Designing a minibinder for the Rho-GAP domain of human Rho GTPase-activating protein 27

The starting design is an 84-residue helical minibinder that lays its first helix across the Rho-GAP domain of human Rho GTPase-activating protein 27, with support from its second and third helices. All structures and outcomes here are computed, and none has been checked by experiment.

Target sequence: CALAALCERERSRVPRFVQQCIRAVEARGLDIDGLYRISGNLATIQKLRYKVDHDERLDLDDGRWEDVHVITGALKLFFRELPEPLFPFSHFRQFIAAIKLQDQARRSRCVRDLVRSLPAPNHDTLRMLFQHLCRVIEHGEQNRMSVQSVAIVFGPTLLRPEVEETSMPMTMVFQNQVVELILQQCADIF

Starting design: GLSDAQLEDMLFFRMEYIFFRNYDALMGGKLSDREFLKLLAKAAREFYEEFGISAQLVHDVGKELLDDQGLDIDVNDLVEIFRQ

Here is the predicted structure of the unmutated complex.
Amino acid sequence: CALAALCERERSRVPRFVQQCIRAVEARGLDIDGLYRISGNLATIQKLRYKVDHDERLDLDDGRWEDVHVITGALKLFFRELPEPLFPFSHFRQFIAAIKLQDQARRSRCVRDLVRSLPAPNHDTLRMLFQHLCRVIEHGEQNRMSVQSVAIVFGPTLLRPEVEETSMPMTMVFQNQVVELILQQCADIF
Amino acid sequence: GLSDAQLEDMLFFRMEYIFFRNYDALMGGKLSDREFLKLLAKAAREFYEEFGISAQLVHDVGKELLDDQGLDIDVNDLVEIFRQ
Repeated sequence: CALAALCERERSRVPRFVQQCIRAVEARGLDIDGLYRISGNLATIQKLRYKVDHDERLDLDDGRWEDVHVITGALKLFFRELPEPLFPFSHFRQFIAAIKLQDQARRSRCVRDLVRSLPAPNHDTLRMLFQHLCRVIEHGEQNRMSVQSVAIVFGPTLLRPEVEETSMPMTMVFQNQVVELILQQCADIF
Repeated sequence: GLSDAQLEDMLFFRMEYIFFRNYDALMGGKLSDREFLKLLAKAAREFYEEFGISAQLVHDVGKELLDDQGLDIDVNDLVEIFRQ
């Protein structure tokens, strides 16, 4: 289901699942080691995603979801499974071109302008997600998640080309750099 | 400037995505263990070509990815395919 259609169906500016996952992760605590980096059990993650995809009643306090890494894993998977990523295909090349700009001030301004040009559901979902990720990074002394570590997790998760690139590892570097810049400048960008 | 730890994380998340995309086919028997390992090894070879990663790094990433997922897959087979 496309992001905009999901938000319209749910009568919410941000998908309810995104809100529920963020709320659950923050309620369980942001000091948990390796948050977002550690992978939960993939079979359990798939079961959670199935329930969400079929509009089944969801209680993230249920014992089946006690491993926070299942919740963060399902959230990452939700973004990867969108028909179009949160940073839409139409903007992918522009974000990659922007991050390659040598002048730091121009790079930051170009990225900000691109984020602010996104459709409302994309922008609002990204704002909520990045505000959460910045709180995760603030707890880095306990959870060991730096700006760089979070960017590695979320670069390919949030940006992907419509057609596979010839050098996927280098594409990942640029994807990571886009996310890293936004994490560093979140208040100014959104 | 990427550290070995950063390269491990990047490769891990690339392989995790491949695993997820192929999970149903693998569990349903439409994709063999060896065909799946070839997909992972291809990703590792791309990282080798770009960044010169070691077989040890591939082993460590594969072990982290595949252990405790309920699969009877030998990580050493991944490394063998990667080296070819």

Target residues are always identified as such; all others belong to the binder. On helix 1, M10 and F13 meet target I152, D9 pairs with target R37, and F19, F20 and Y23 gather around target L42. Helix 2 sets F47 and F51 against target P169, while Q69 of helix 3 reaches target L42. Each round is compared with the incumbent, the best design so far.

1. Q: What comes of F to H at position 20 and E to K at position 46? A: Predicted binding is about the same, so the start remains the incumbent. H20 keeps the phenylalanine's contacts with target L42 and L77 and adds hydrogen bonds to target Q46 and R80. K46 stays on target P169 and bonds to nearby target backbone, while E50 loses its bond to target S167.

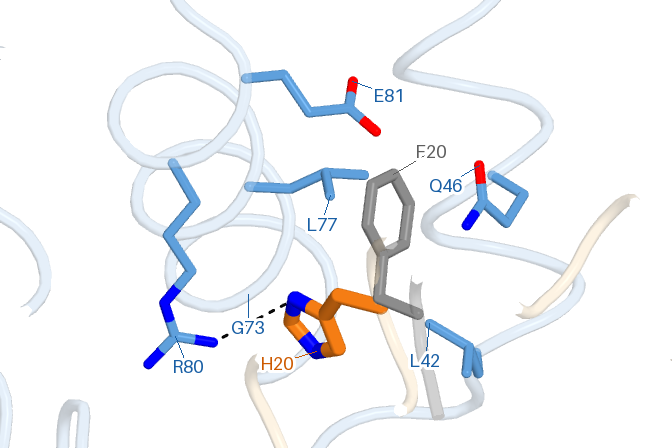
F to H at position 20, with the old side chain gray, the new one orange, and target residues including L42, L77 and R80 blue. Here and below, any dashes link polar atoms that lie close in one sampled model; only those that persist from model to model count as bonds in the text.

2. Q: How do D to Q at position 9 and D to N at position 68 fare? A: They are predicted to be harmless, but are not kept. Q9 exchanges a salt bridge with target R37 for hydrogen bonds to target S149, possibly an even trade. Position 68 only grazes the target either way.

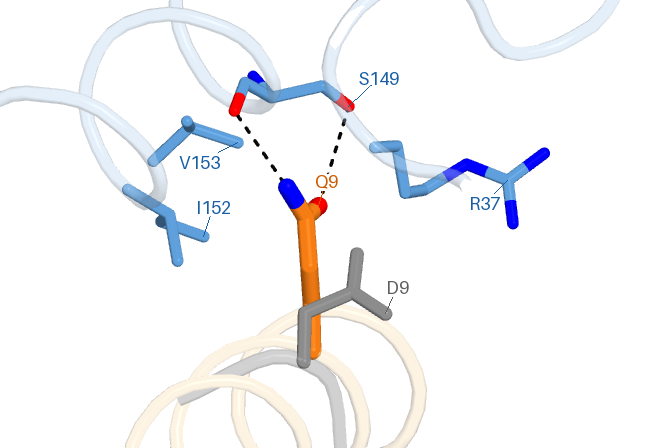
D to Q at position 9, with target R37, S149 and I152.

3. Q: What about F to Y at position 19 and E to R at position 64? A: Predicted affinity is higher, and both changes enter the incumbent. Y19 rests on target L42 as phenylalanine does. Whereas E64 hardly reaches target R37, R64 hydrogen-bonds to its backbone, despite the like charges. Either change could be responsible.

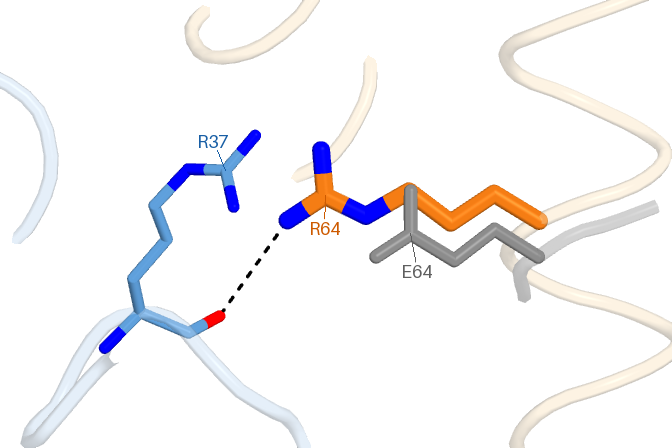
E to R at position 64, with target R37.

4. Q: What follows M to I at position 10 and Y to L at position 19? A: Predicted binding is slightly reduced, and the incumbent stands. I10 still meets target I152 and M172, and L19 still meets target L42. With the same partners, the branched side chains may simply fit less well.

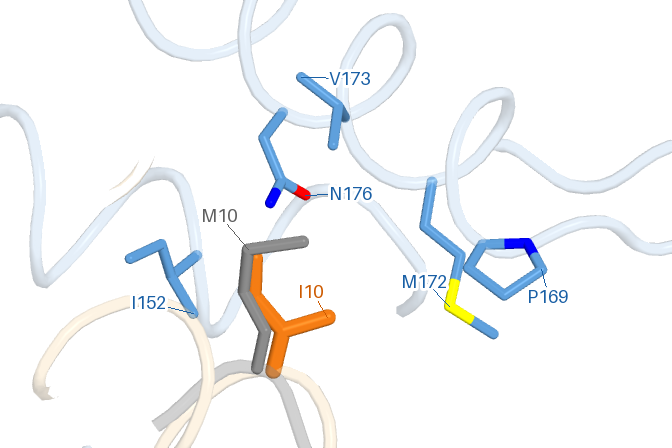
M to I at position 10, with target I152 and M172.

5. Q: How do R to W at position 14 and R to V at position 64 fare? A: The pair is predicted to be harmful and is dropped. W14 lies against target M168 and M172, which R14 only brushes, but V64 loses the backbone bond to target R37. That loss or the tryptophan's bulk may contribute.

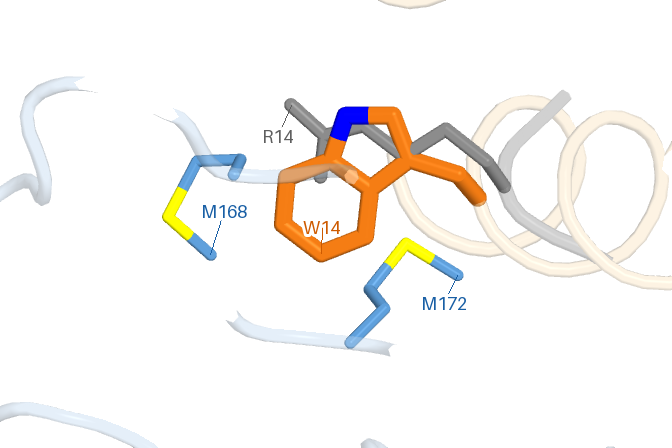
R to W at position 14, with target M168 and M172.

6. Q: What comes of L to Y at position 2 and F to H at position 20? A: Predicted affinity is essentially unchanged, and neither is kept. Position 2 goes from skimming target V173 to lying against it and hydrogen-bonding to target N176. H20 again bonds to target R80 but gives up packing against target Q46, L77 and E81, perhaps offsetting the gains.

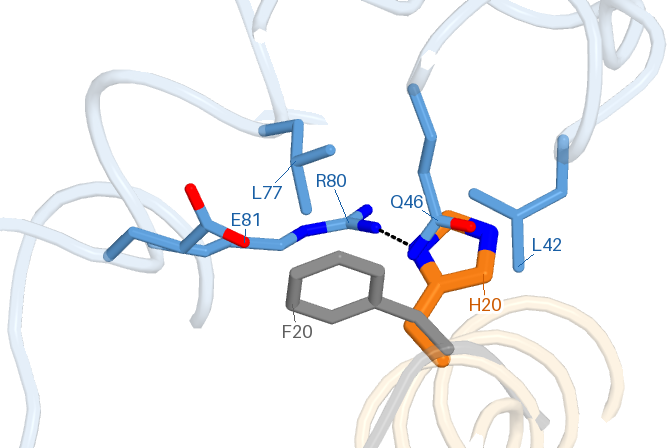
F to H at position 20, with target L42, L77 and R80.

7. Q: What about M to Y at position 10 and R to I at position 14? A: Predicted affinity is far lower, so the incumbent stays. Y10 adds target V173 and N176 to the methionine's partners, and I14 settles on target M168 and M172. Meanwhile F13 shifts from target R37, I152 and V153 to target R80 and P156. This suggests that the pair disturbs the seating of helix 1.

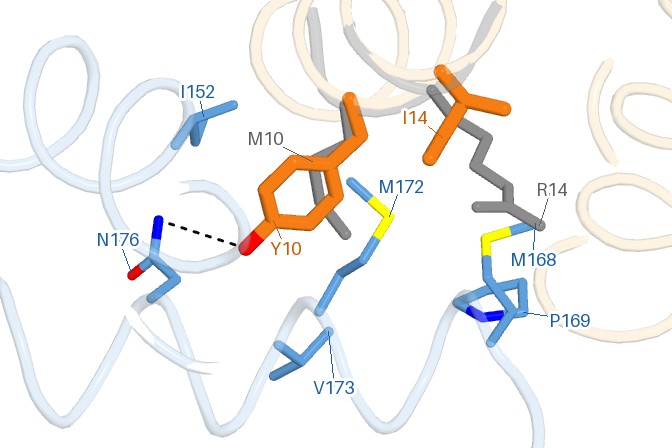
M to Y at position 10 and R to I at position 14, with target I152, M168, M172 and N176.

8. Q: What follows F to E at position 20 and E to T at position 50? A: Predicted binding is improved, and both are carried forward. E20 still touches target L42 and L77, and both it and E16 now form salt bridges with target R80. T50 keeps target P169 and M170 but loses the bond to target S167. Charge pairing is a plausible cause, since histidine's hydrogen bond to target R80 brings no net gain, though neither change is tested alone.

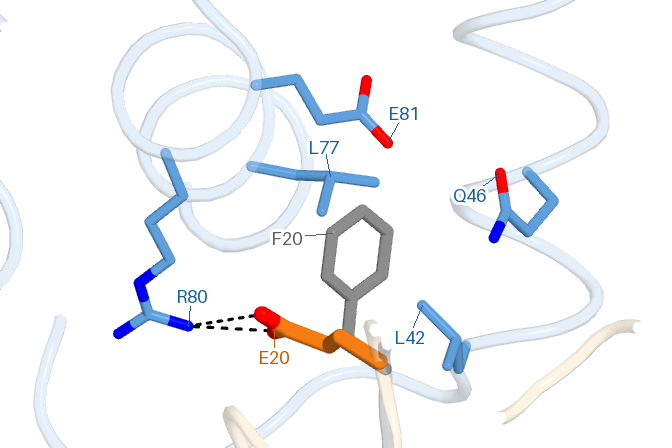
F to E at position 20, with target L42, L77 and R80.

9. Q: How do F to N at position 12 and F to Y at position 51 fare? A: Predicted binding holds level, and the incumbent remains. N12 gives up only faint contacts with target R37 and S39. Y51 trades packing against target M170 and V173 for a hydrogen bond to the backbone of target P169.

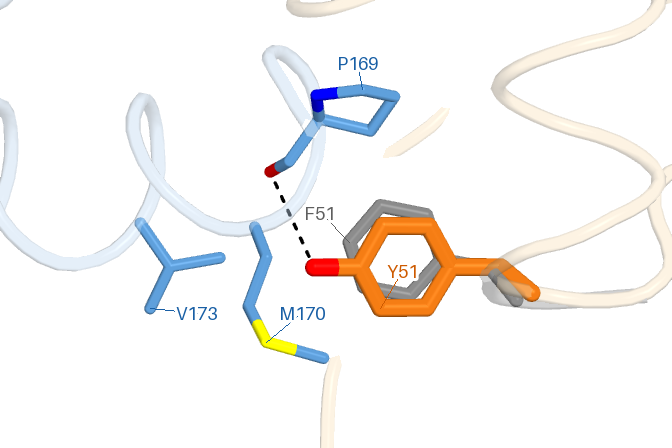
F to Y at position 51, with target P169, M170 and V173.

10. Q: What comes of F to V at position 13 and D to S at position 68? A: The pair is predicted to be slightly helpful and joins the incumbent. V13 keeps target I152 but releases target R37 and V153, while position 68 still scarcely reaches target S39. E16 gains a salt bridge with target K76, perhaps because removing the ring makes room.

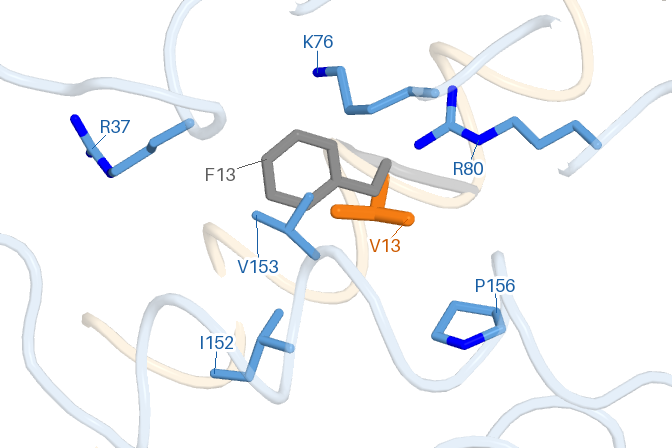
F to V at position 13, with target R37, K76, I152 and V153.

11. Q: What about E to Q at position 46 and R to E at position 64? A: There is no real shift in predicted affinity, and neither is kept. Position 46 lies against target M168 and P169 with or without its charge. E64 replaces the backbone bond to target R37 with a salt bridge, apparently a comparable contact.

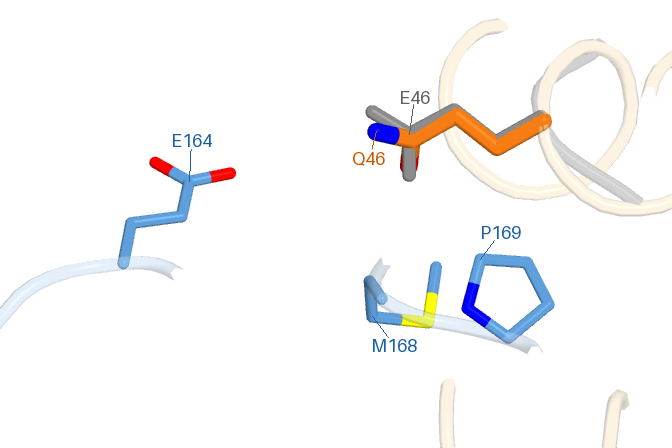
E to Q at position 46, with target E164, M168 and P169.

12. Q: What follows L to P at position 2 and Q to V at position 6? A: Predicted binding is about the same, leaving the incumbent in place. P2 loses only a glancing contact with target V173. V6 meets target I152 as glutamine does, suggesting that this contact needs no amide.

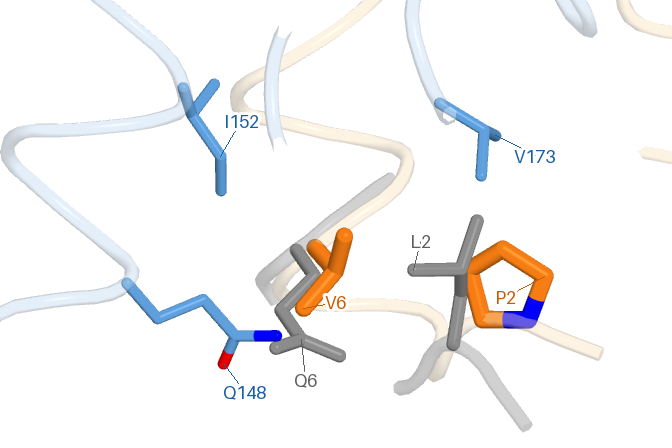
Q to V at position 6 and L to P at position 2, with target Q148, I152 and V173.

13. Q: How do F to Y at position 47 and S to L at position 68 fare? A: Predicted affinity is slightly lower, and both are dropped. L68 makes fuller contact with target S39, but Y47 loses target M168 and M172, retaining only target P169. A hydroxyl may be poorly suited to this nonpolar patch.

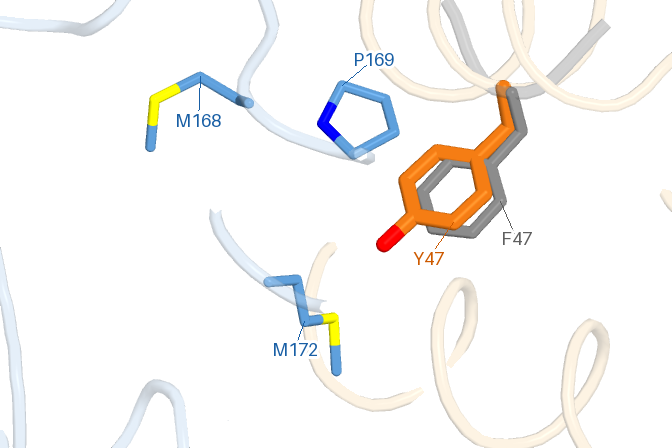
F to Y at position 47, with target M168, P169 and M172.

14. Q: What comes of D to Y at position 9 and T to Y at position 50? A: Predicted binding is reduced, so the incumbent stands. Y9 spreads onto target S149 and V153 but forfeits the salt bridge with target R37, and E16 loses its bridge to target K76. Y50 keeps the threonine's partners. Since glutamine is tolerated at position 9, bulk may matter more than the lost charge.

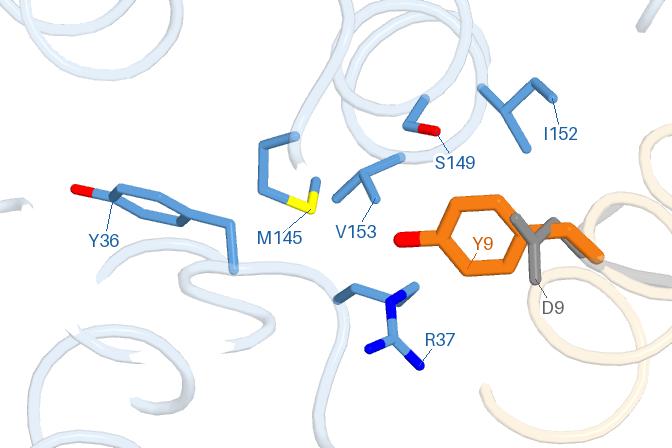
D to Y at position 9, with target R37, S149, I152 and V153.

15. Q: What about Q to V at position 6 and R to E at position 64? A: Together they are predicted to be harmless, but are not adopted. V6 preserves the contact with target I152, and E64 again swaps a backbone bond for a salt bridge at target R37.

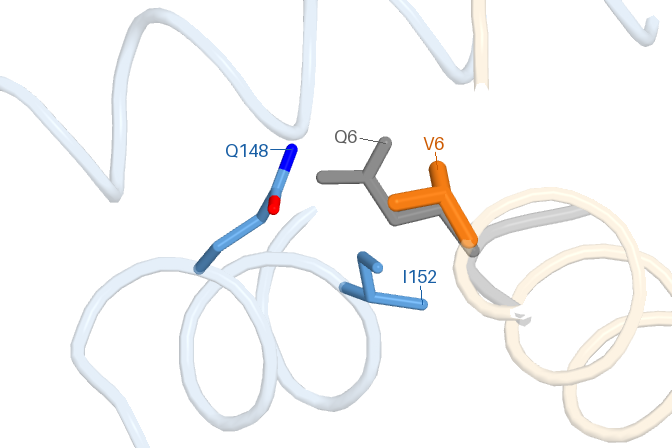
Q to V at position 6, with target Q148 and I152.

16. Q: What follows V to E at position 13 and R to E at position 64? A: Predicted affinity hardly moves, and the incumbent stays. E13 keeps target I152 and adds target V153 and salt bridges with target K76 and R80. E64 pairs with target R37. The contacts do not explain why these additions bring no gain.

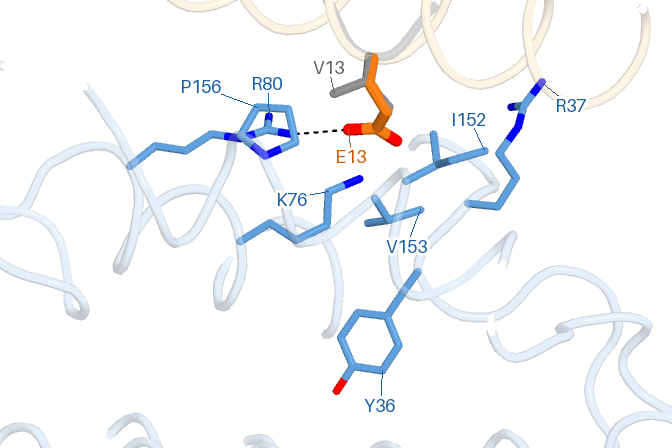
V to E at position 13, with target K76, R80, I152 and V153.

17. Q: How do M to K at position 27 and H to Y at position 59 fare? A: Predicted binding is effectively unchanged, and neither is kept. Both positions lack lasting target contacts before and after, which probably explains the tolerance.

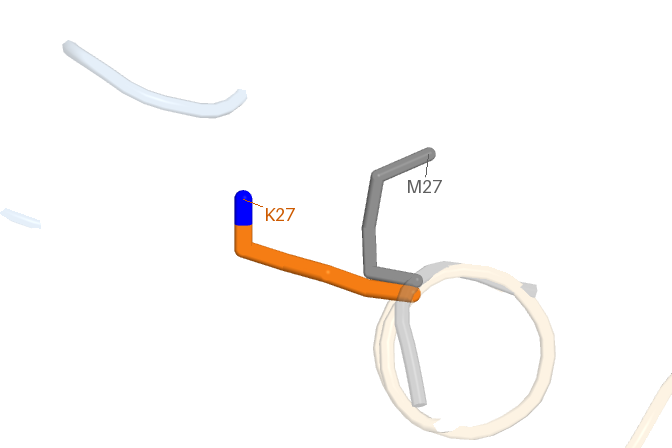
M to K at position 27, with no target residue near enough to draw.

18. Q: What comes of F to L at position 51 and S to L at position 68? A: The variant roughly matches the incumbent in predicted affinity and is set aside. L51 keeps target P169 and V173 but loses target M170, while L68 sits more fully on target S39. A smaller nonpolar side chain seems adequate at position 51.

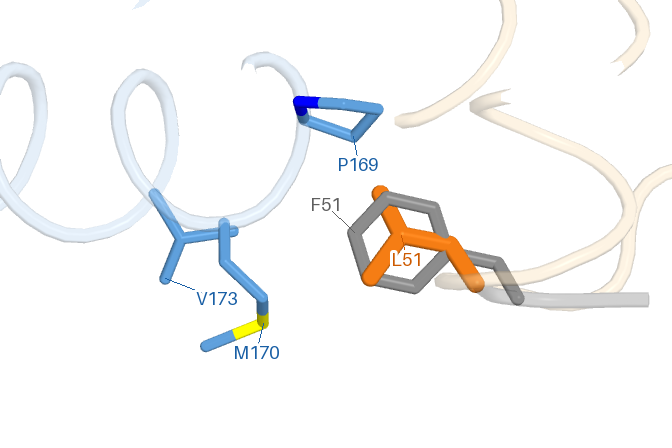
F to L at position 51, with target P169, M170 and V173.

19. Q: What about Q to H at position 6 and A to W at position 43? A: Predicted binding is much the same, and the incumbent remains. H6 keeps target I152 and adds target Q148. W43 covers target M168 and P169 where alanine makes little contact, but R14 and E46 lose target M168, so the ring may merely replace its neighbours' packing.

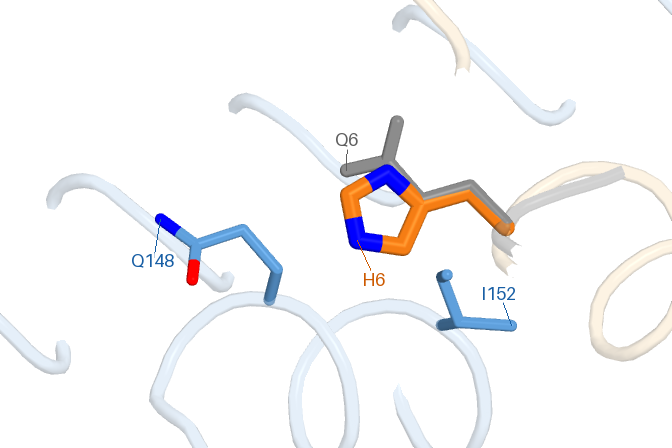
Q to H at position 6, with target Q148 and I152.

The best design overall is the incumbent from round 10, with far higher predicted affinity than the start and a confidently modelled interface. It carries Y19 and R64 from round 3, E20 and T50 from round 8, and V13 and S68 from round 10.

Final design: GLSDAQLEDMLFVRMEYIYERNYDALMGGKLSDREFLKLLAKAAREFYETFGISAQLVHDVGKRLLDSQGLDIDVNDLVEIFRQ

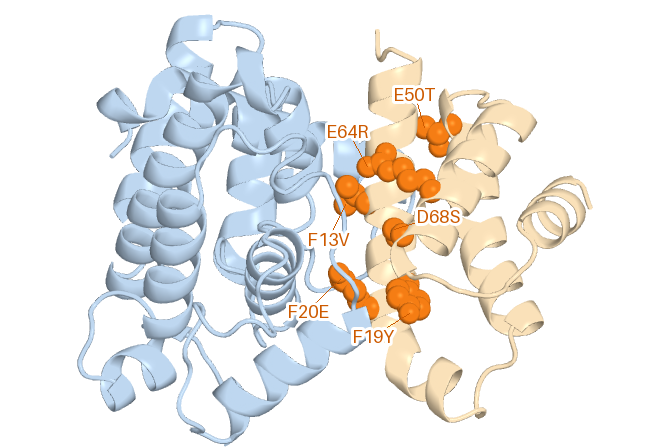
The final complex, with the target pale blue, the binder pale orange and side chains that differ from the start as orange spheres.

Because the changes come in pairs, preferences at single positions are inferences. The predictions favor acidic side chains at binder positions 16 and 20, facing the basic patch of target K76 and R80, with Y19 and Y23 alongside on target L42. They also favor nonpolar cover for target I152 and the stretch from target M168 to V173, supplied by M10, F47 and F51, although position 51 accepts leucine or tyrosine. At position 13, valine or glutamate appears slightly preferable to phenylalanine. Near target R37, aspartate or glutamine serves at position 9, and position 64 tolerates either charge.

The predictions argue against crowding helix 1 with aromatic rings at positions 9, 10 or 14, against replacing R14 with a hydrophobic residue and, more mildly, against a hydroxyl at position 47. They favor side chains that match the local shape and charge over ones that merely add contacts.